Client: The target is the bacterial pyridoxamine 5'-phosphate oxidase PdxH.

Target sequence: MKALKFYFENTKGTGVLATADSSGKVDAAIYSRPHFLEADQLAFIMRDRLTHQNLTSNPHATFLFIENGPGYKGKRLFLKKVKEEENPELVGKIKRRRYTDDKQEPRFLVYFTLEKQLPLIGDGTD

Starting minibinder: NLSKAEVQRTFEIILRAYEALEALYARSSGKARARVQKMFKMLEAFERLLKEREYLKTEAEANQ

Folding the sequences together gives this model.
Amino acid sequence: MKALKFYFENTKGTGVLATADSSGKVDAAIYSRPHFLEADQLAFIMRDRLTHQNLTSNPHATFLFIENGPGYKGKRLFLKKVKEEENPELVGKIKRRRYTDDKQEPRFLVYFTLEKQLPLIGDGTD
Amino acid sequence: NLSKAEVQRTFEIILRAYEALEALYARSSGKARARVQKMFKMLEAFERLLKEREYLKTEAEANQ
């Protein structure tokens, strides 16, 4: 996990987190780079929207990360949810983005283990 | 004193070092694992030094 932490701390890009409900209906949404707060886990901050709701019944997710710049460099991370923490203590742990306070919606710090990683463009061995 | 290309190469070297240590950690136990953990701490300290000397991008630069 230290290699991924170093990678994301030093690499700009666009992230997409893909989830599905229990019947397999998929969703994909934009997310910031993951946080590394616990050993061997990565975490995302999310509101109680479709991503979070899907993870309640289906713990599997894919994080697609596209590096800025040419060449379609990046990573695909295959993740499994293991736990979460609810607002408001999350703000004190993370100062990566400016807080927007436009609805006071609950926020969750959702933790995942990494099951597999692949390059963004590659053969894939699924 | 490094060019952008040299900074990128330095980043790749450190990334490969972290990957190698992680592979070694996964195969290690006992005293060998403790040595690998010490190597991680040394690599993290080296990374911080390189950031201070602008041989790596800072978090603020990487987040833009």

Consultant: All structures and binding changes here are computer predictions, not laboratory measurements.

Client: The first step is Tyr18Ile. In the binder's first helix, Tyr18 lies against target Lys2, Ala3 and Phe6. What happens?

Consultant: Predicted binding is reduced, so the start remains the parent sequence. The variant has no reliable placement on the target. Isoleucine probably cannot cover the surface that the broad ring does.

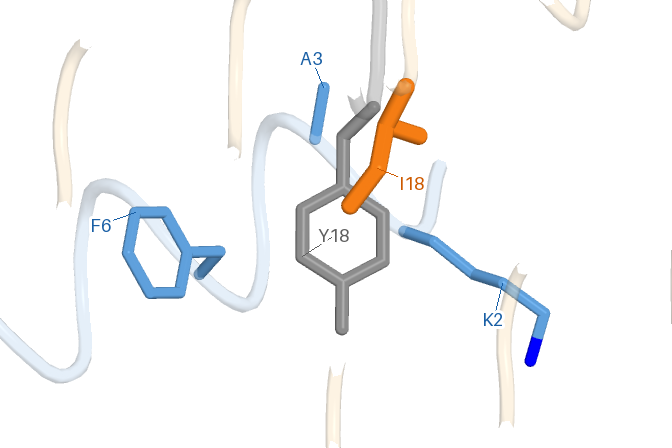
Tyr18Ile overlaid on the parent's pose, with the old side chain gray, the new one orange, and target Lys2, Ala3 and Phe6 blue. Throughout, dashed lines are the polar contacts of just the one model drawn; the text follows the consensus of the predictions, so the two can differ.

Client: What about Leu50Ala, in the second helix? Leu50 has no consistent target contact.

Consultant: It comes out ahead in the prediction and becomes the parent sequence. Ala50 makes no consistent contact either, so the interface doesn't explain the gain.

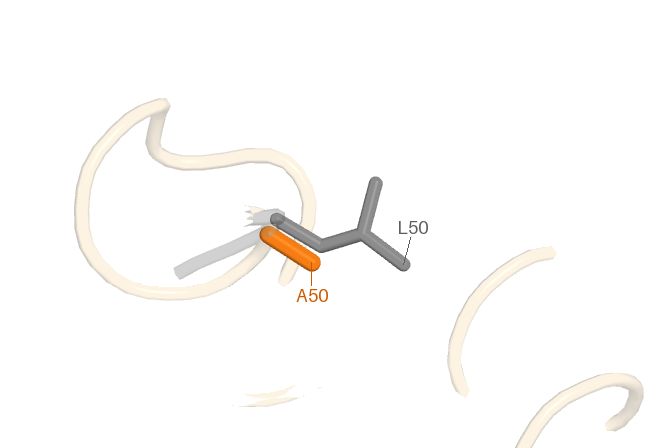
Leu50Ala, with no target residue near enough to show.

Client: Next is Phe11Leu + Glu22Leu + Phe40Ile. From the first helix, Phe11 touches target Phe6, Tyr7 and Asn10, and Glu22 hydrogen-bonds to the backbone of target Lys2 and Ala3. From the second, Phe40 meets that same lysine.

Consultant: This ranks far lower and is dropped. No dependable complex emerges. Losing two rings and the hydrogen-bonding carboxylate could each hurt, but their effects can't be separated.

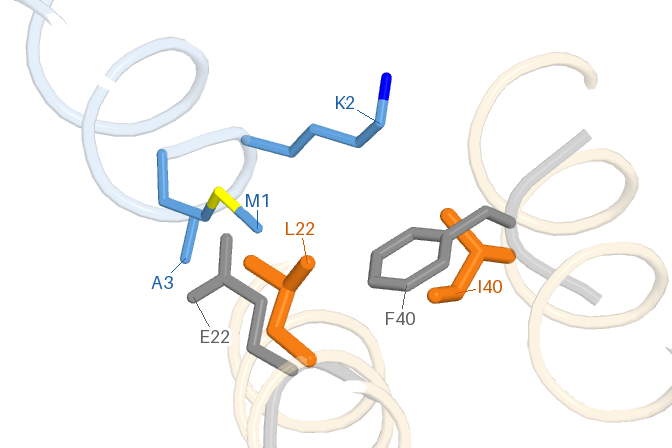
Glu22Leu and Phe40Ile overlaid on the parent's pose, beside target Met1, Lys2 and Ala3.

Client: And Met42Arg, at a second-helix position with no lasting target contact?

Consultant: Predicted binding is essentially unchanged, and the parent sequence stays. Arginine doesn't engage the target either, which may be why the added charge is tolerated.

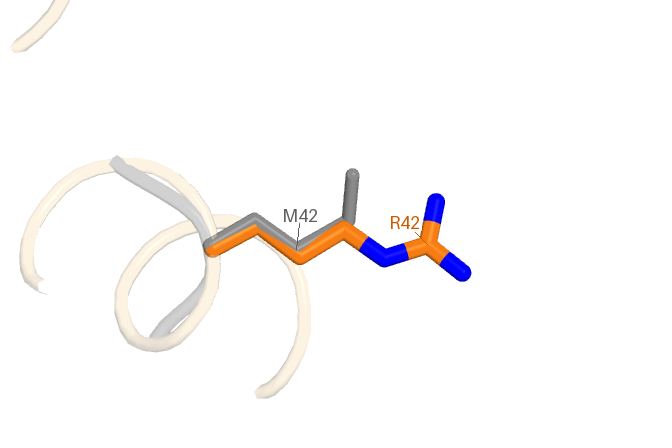
Met42Arg, with no target residue in drawing range.

Client: How does Leu15Tyr + Glu61Asp fare? First-helix Leu15 nestles against target Ala3, Phe6 and Tyr7, while Glu61, in the binder's tail loop, grazes target Lys12.

Consultant: Predicted affinity falls sharply, so neither swap is kept. The binding arrangement is uncertain. Tyrosine may be too bulky for leucine's niche, though the shorter acid could contribute.

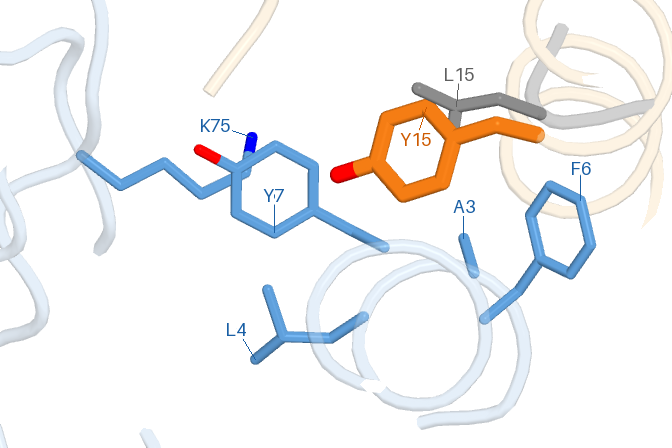
Leu15Tyr overlaid on the parent's pose, near target Ala3, Leu4, Phe6 and Tyr7.

Client: Take Phe11His + Tyr18Gln. Both original rings rest on target Phe6 and its neighbors.

Consultant: The pair comes out far behind in the prediction and is set aside, with no trustworthy pose. More polar side chains probably suit this largely hydrophobic patch poorly.

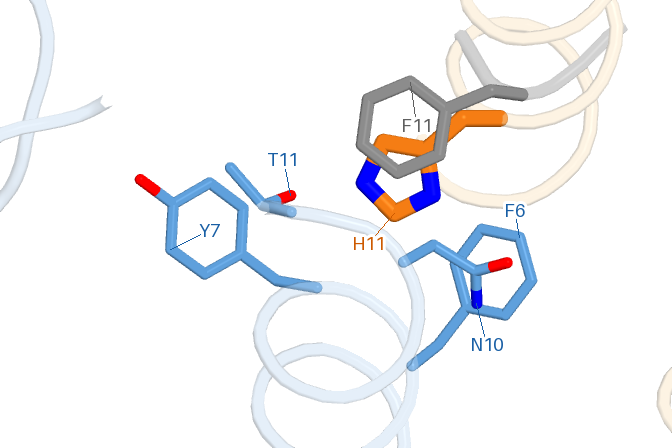
Phe11His overlaid on the parent's pose, with target Phe6, Tyr7, Asn10 and Thr11.

Client: What of Leu15Lys + Leu56Gln + Ala62Gln? Leu15 and the tail's Leu56 both touch target Phe6, and Ala62 brushes target Lys12.

Consultant: Predicted binding is greatly reduced, and the parent sequence stands. The new contacts can't be assigned reliably. Burying a charge at position 15 would be costly, and glutamine at 56 may further weaken the nonpolar cover on target Phe6.

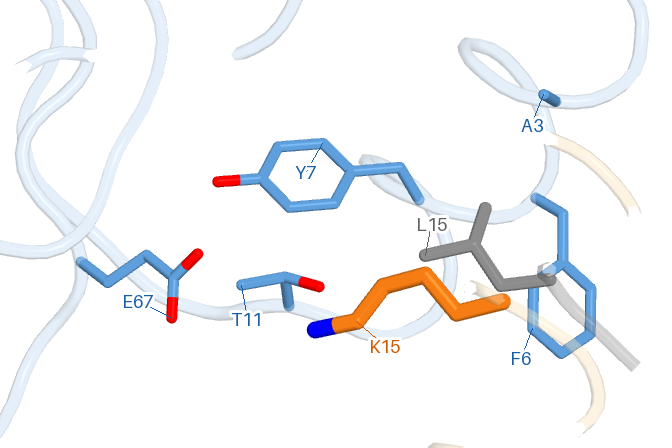
Leu15Lys with target Ala3, Phe6, Tyr7, Thr11 and Glu67.

Client: Then Phe40Trp + Ala62Leu? Phe40 leans on target Lys2, and Ala62 only just reaches target Lys12.

Consultant: This ranks higher, and both swaps enter the parent sequence. Trp40 still meets target Lys2, while Leu62 settles against target Asn10, Thr11 and Lys12. Binder Lys51 gains a hydrogen bond to target Asn10, and binder Gln64 a backbone hydrogen bond to target Lys12. Leucine's longer reach plausibly anchors the tail, though neither swap is tested alone.

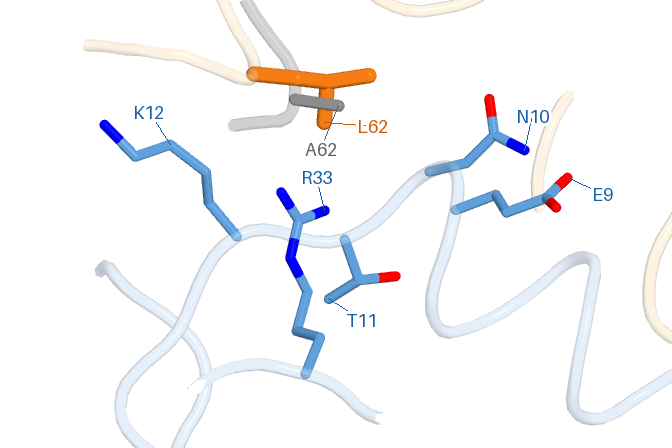
Ala62Leu beside target Asn10, Thr11, Lys12 and Arg33.

Client: Now Glu22Asp + Lys51Tyr. Glu22 hydrogen-bonds to the backbone of target Met1, Lys2 and Ala3, and second-helix Lys51 to target Asn10.

Consultant: Predicted affinity falls steeply, so both are discarded. Tyr51 keeps the bond to target Asn10, but Asp22 loses the one to target Met1, and binder Gln64 lets go of target Lys12. Aspartate's shorter reach may matter, or tyrosine may disturb the tail.

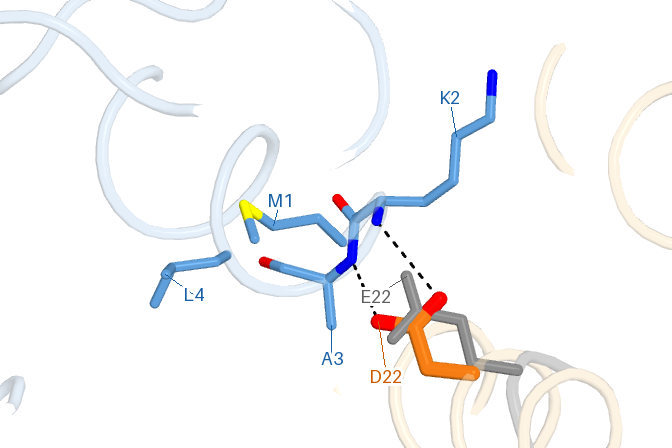
Glu22Asp with target Met1, Lys2, Ala3 and Leu4.

Client: How about Trp40Phe + Met42Arg + Tyr55Trp? Trp40 touches target Lys2, while Met42 and the tail's Tyr55 have no regular partner on the target.

Consultant: Predicted binding is greatly improved, making this the parent sequence. The restored Phe40 touches target Lys2, Arg42 and Trp55 make no lasting contact, and binder Lys51 loses its bond to target Asn10. These contacts don't account for the gain. Met42Arg alone is neutral in an earlier parent, but no single swap can be credited here.

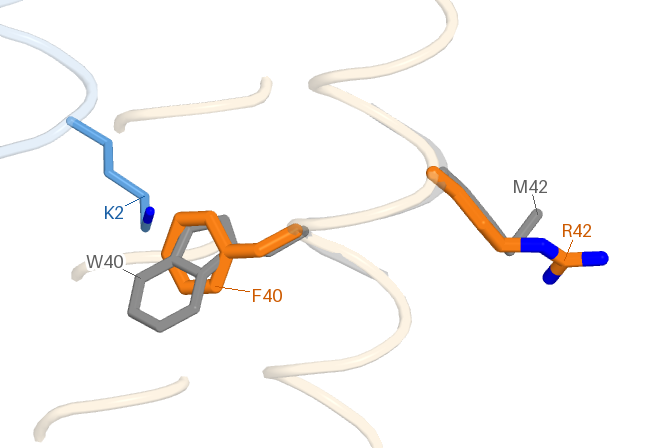
Trp40Phe and Met42Arg, shown with target Lys2.

Client: What does Phe40Leu do, given that ring's contact with target Lys2?

Consultant: It ranks about level, so Phe40 stays. Leucine only skims the lysine, while binder Glu44 now lies against it. A ring seems dispensable here, perhaps because that neighbor compensates.

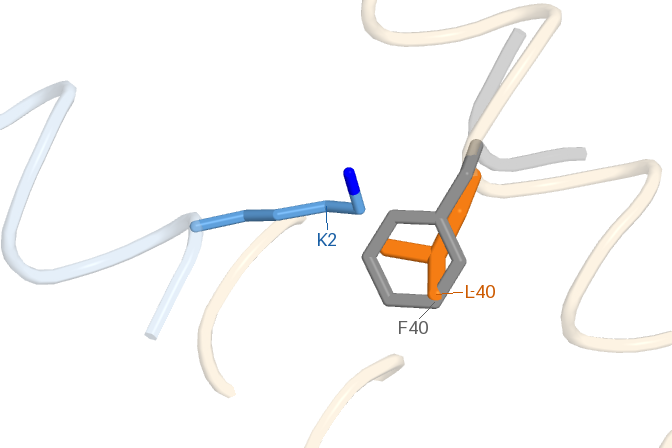
Phe40Leu next to target Lys2.

Client: Consider Phe11Tyr + Glu47Met + Glu61Leu. Phe11 meets target Phe6, Tyr7 and Asn10. Second-helix Glu47 touches target Phe6 near the like-charged target Glu9, and Glu61 has a backbone hydrogen bond to target Lys12.

Consultant: The prediction puts it far behind, and it isn't carried forward. No convincing pose is found. Any relief of charge repulsion is apparently outweighed, possibly by the cost of burying tyrosine's hydroxyl, though any of the swaps could be responsible.

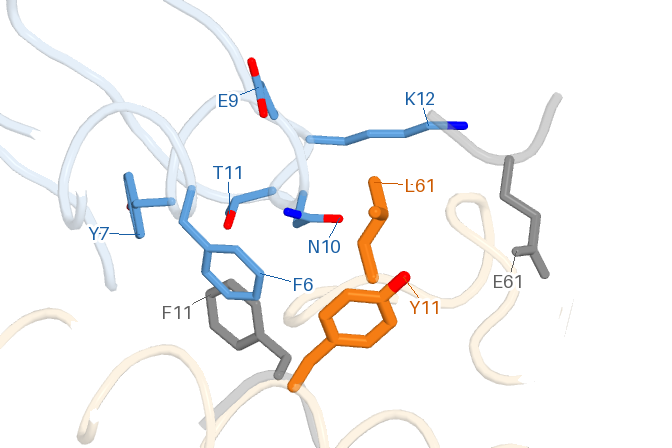
Phe11Tyr and Glu61Leu near target Phe6, Tyr7, Asn10 and Lys12.

Client: And Lys57Glu? This tail lysine makes glancing contact with target Asn10.

Consultant: Predicted affinity falls, so Lys57 remains. Glu57 grazes target Asn10 and Lys12. Binder Lys51 hydrogen-bonds to target Asn10, and binder Asn63 bonds to target Arg33 and touches target Arg96. These added contacts leave the loss unexplained.

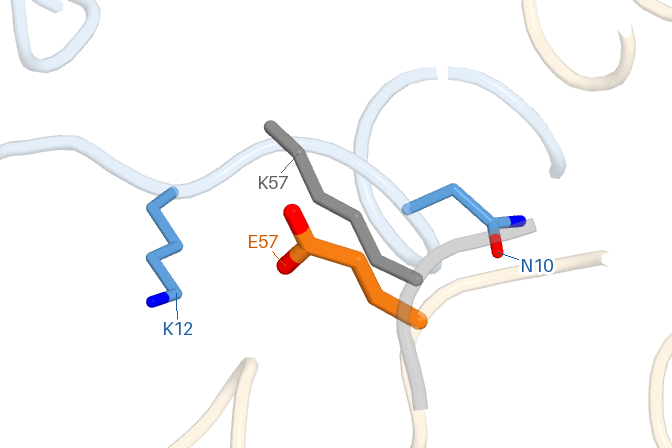
Lys57Glu with target Asn10 and Lys12.

Client: The next step is Phe11Lys + Glu22Asp + Ala50Gly. Phe11 covers target Phe6, Tyr7 and Asn10, Glu22 holds the target's first residues, and Ala50 has no stable contact.

Consultant: It ranks much lower, leaving the parent sequence in place. Lys11 touches only target Phe6, Asp22 keeps its hydrogen bonds but loses its close packing, and binder Glu61 loses its bond to target Lys12. Thinner packing probably hurts, and glycine may also loosen the second helix.

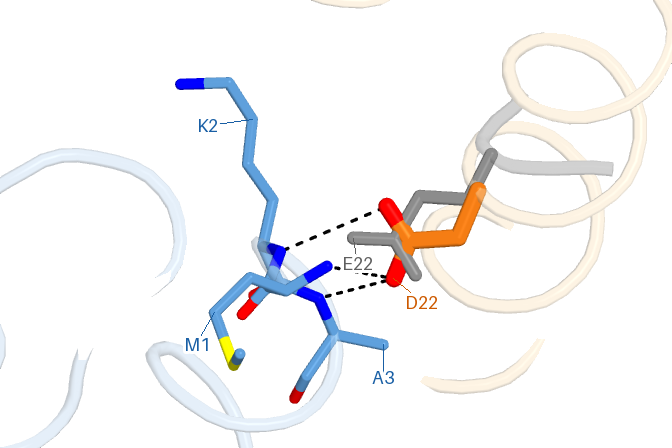
Glu22Asp beside target Met1, Lys2 and Ala3.

Client: What happens with Phe11Leu + Asn63Gln? Phe11 sits on that same patch, and the tail's Asn63 lightly brushes target Arg33.

Consultant: There is a large fall in predicted affinity, and neither is retained. Leu11 reaches target Phe6 and Asn10 but misses Tyr7, while Gln63 meets target Lys12. Binder Lys51 gains a salt bridge to target Glu9, but binder Leu56, Glu61 and Leu62 all lose contacts. The smaller side chain at 11, a shifted tail, or both may be the cause.

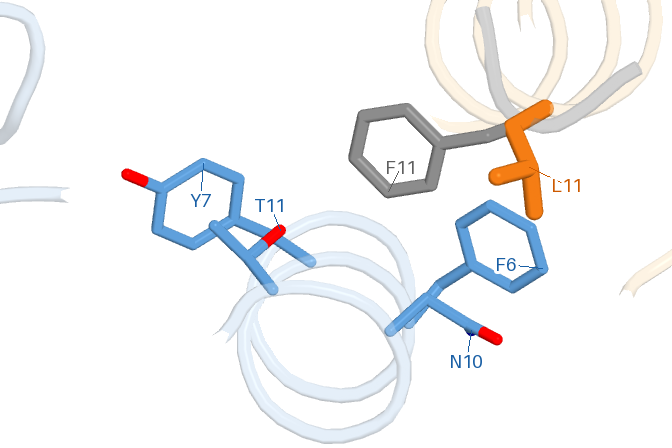
Phe11Leu with target Phe6, Tyr7, Asn10 and Thr11.

Client: What about Arg33Lys? This is the binder's own Arg33, in the second helix, without a persistent target contact.

Consultant: Predicted binding is about the same, so arginine stays. Lysine also makes no persistent contact, and keeping the charge there probably disturbs little.

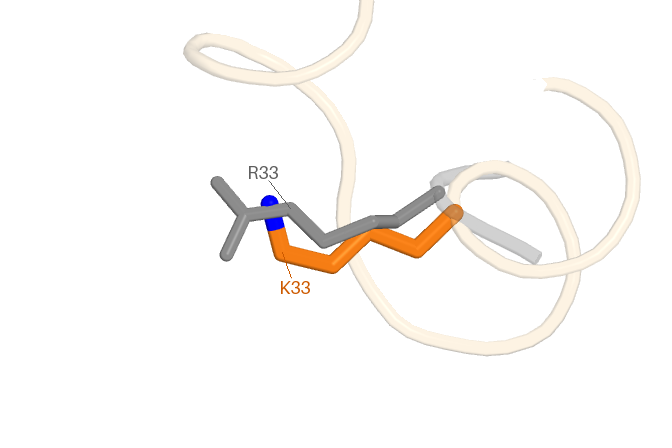
Binder Arg33Lys, with no target residue close enough to draw.

Client: And Phe11Lys + Glu22Asp + Arg27Lys? Phe11 lies on target Phe6, Tyr7 and Asn10, Glu22 grips target Met1 through Ala3, and first-helix Arg27 has no regular contact.

Consultant: This comes out behind in the prediction and is passed over. Lys11 touches only target Asn10, hydrogen-bonding to its backbone, and Asp22 retains its backbone bonds. Binder Glu19 picks up target Ala3, but binder Glu61 and Leu62 lose contacts. A new polar bond seems a poor trade for the ring's packing, though the swaps aren't isolated.

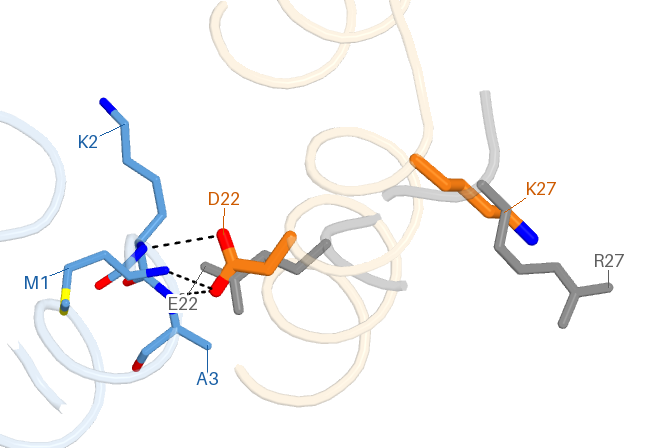
Glu22Asp and Arg27Lys, shown with target Met1, Lys2 and Ala3.

Client: How does Glu22Trp do? The glutamate lies against target Met1, Lys2 and Ala3 and hydrogen-bonds to their backbone.

Consultant: Predicted binding is severely reduced, so Glu22 stays. The variant can't be placed with confidence. Backbone NH groups at the start of a helix suit a carboxylate, and bulky tryptophan probably cannot replace that cap.

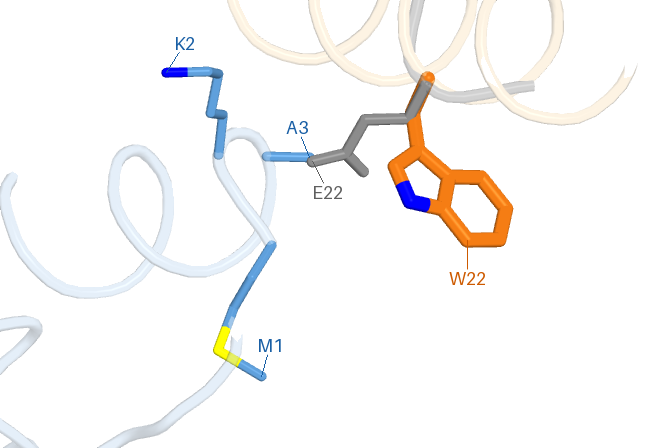
Glu22Trp overlaid on the parent's pose, with target Met1, Lys2 and Ala3.

Client: Which design ranks highest overall?

Consultant: The one carrying Met42Arg + Leu50Ala + Tyr55Trp + Ala62Leu. It ranks far above the start, with a confidently predicted interface.

Its sequence: NLSKAEVQRTFEIILRAYEALEALYARSSGKARARVQKMFKRLEAFERLAKEREWLKTEAELNQ

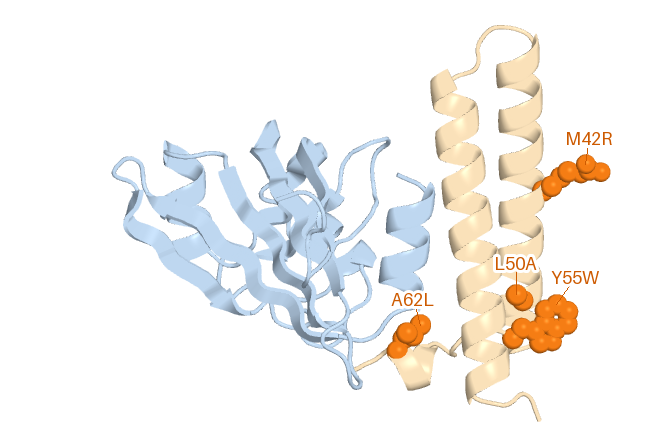
The final complex, with the target pale blue, the binder pale orange, and side chains that differ from the start as orange spheres.

Client: So what does this target want from a binder?

Consultant: The predictions favor hydrophobic cover around target Phe6, supplied by binder Phe11, Ile14, Leu15, Tyr18 and Leu56. Tyrosine outranks isoleucine at 18. Phenylalanine at 11 and leucine at 15 also look preferred, although they are only replaced alongside other swaps.

At the start of the target's helix, they favor binder Glu22 capping the backbone, with binder Glu44 forming a salt bridge to target Lys2. Nearby position 40 accepts phenylalanine or leucine. In the tail, the favored design has Leu62 against target Asn10 and Thr11, and backbone hydrogen bonds from Glu61 and Leu62 to target Lys12 and Arg33, respectively. Ala50 helps without direct contact, and Trp55 may too.

The predictions argue against polar or charged replacements in the hydrophobic patch, shortened or hydrophobic side chains at 22, and glutamate at 57.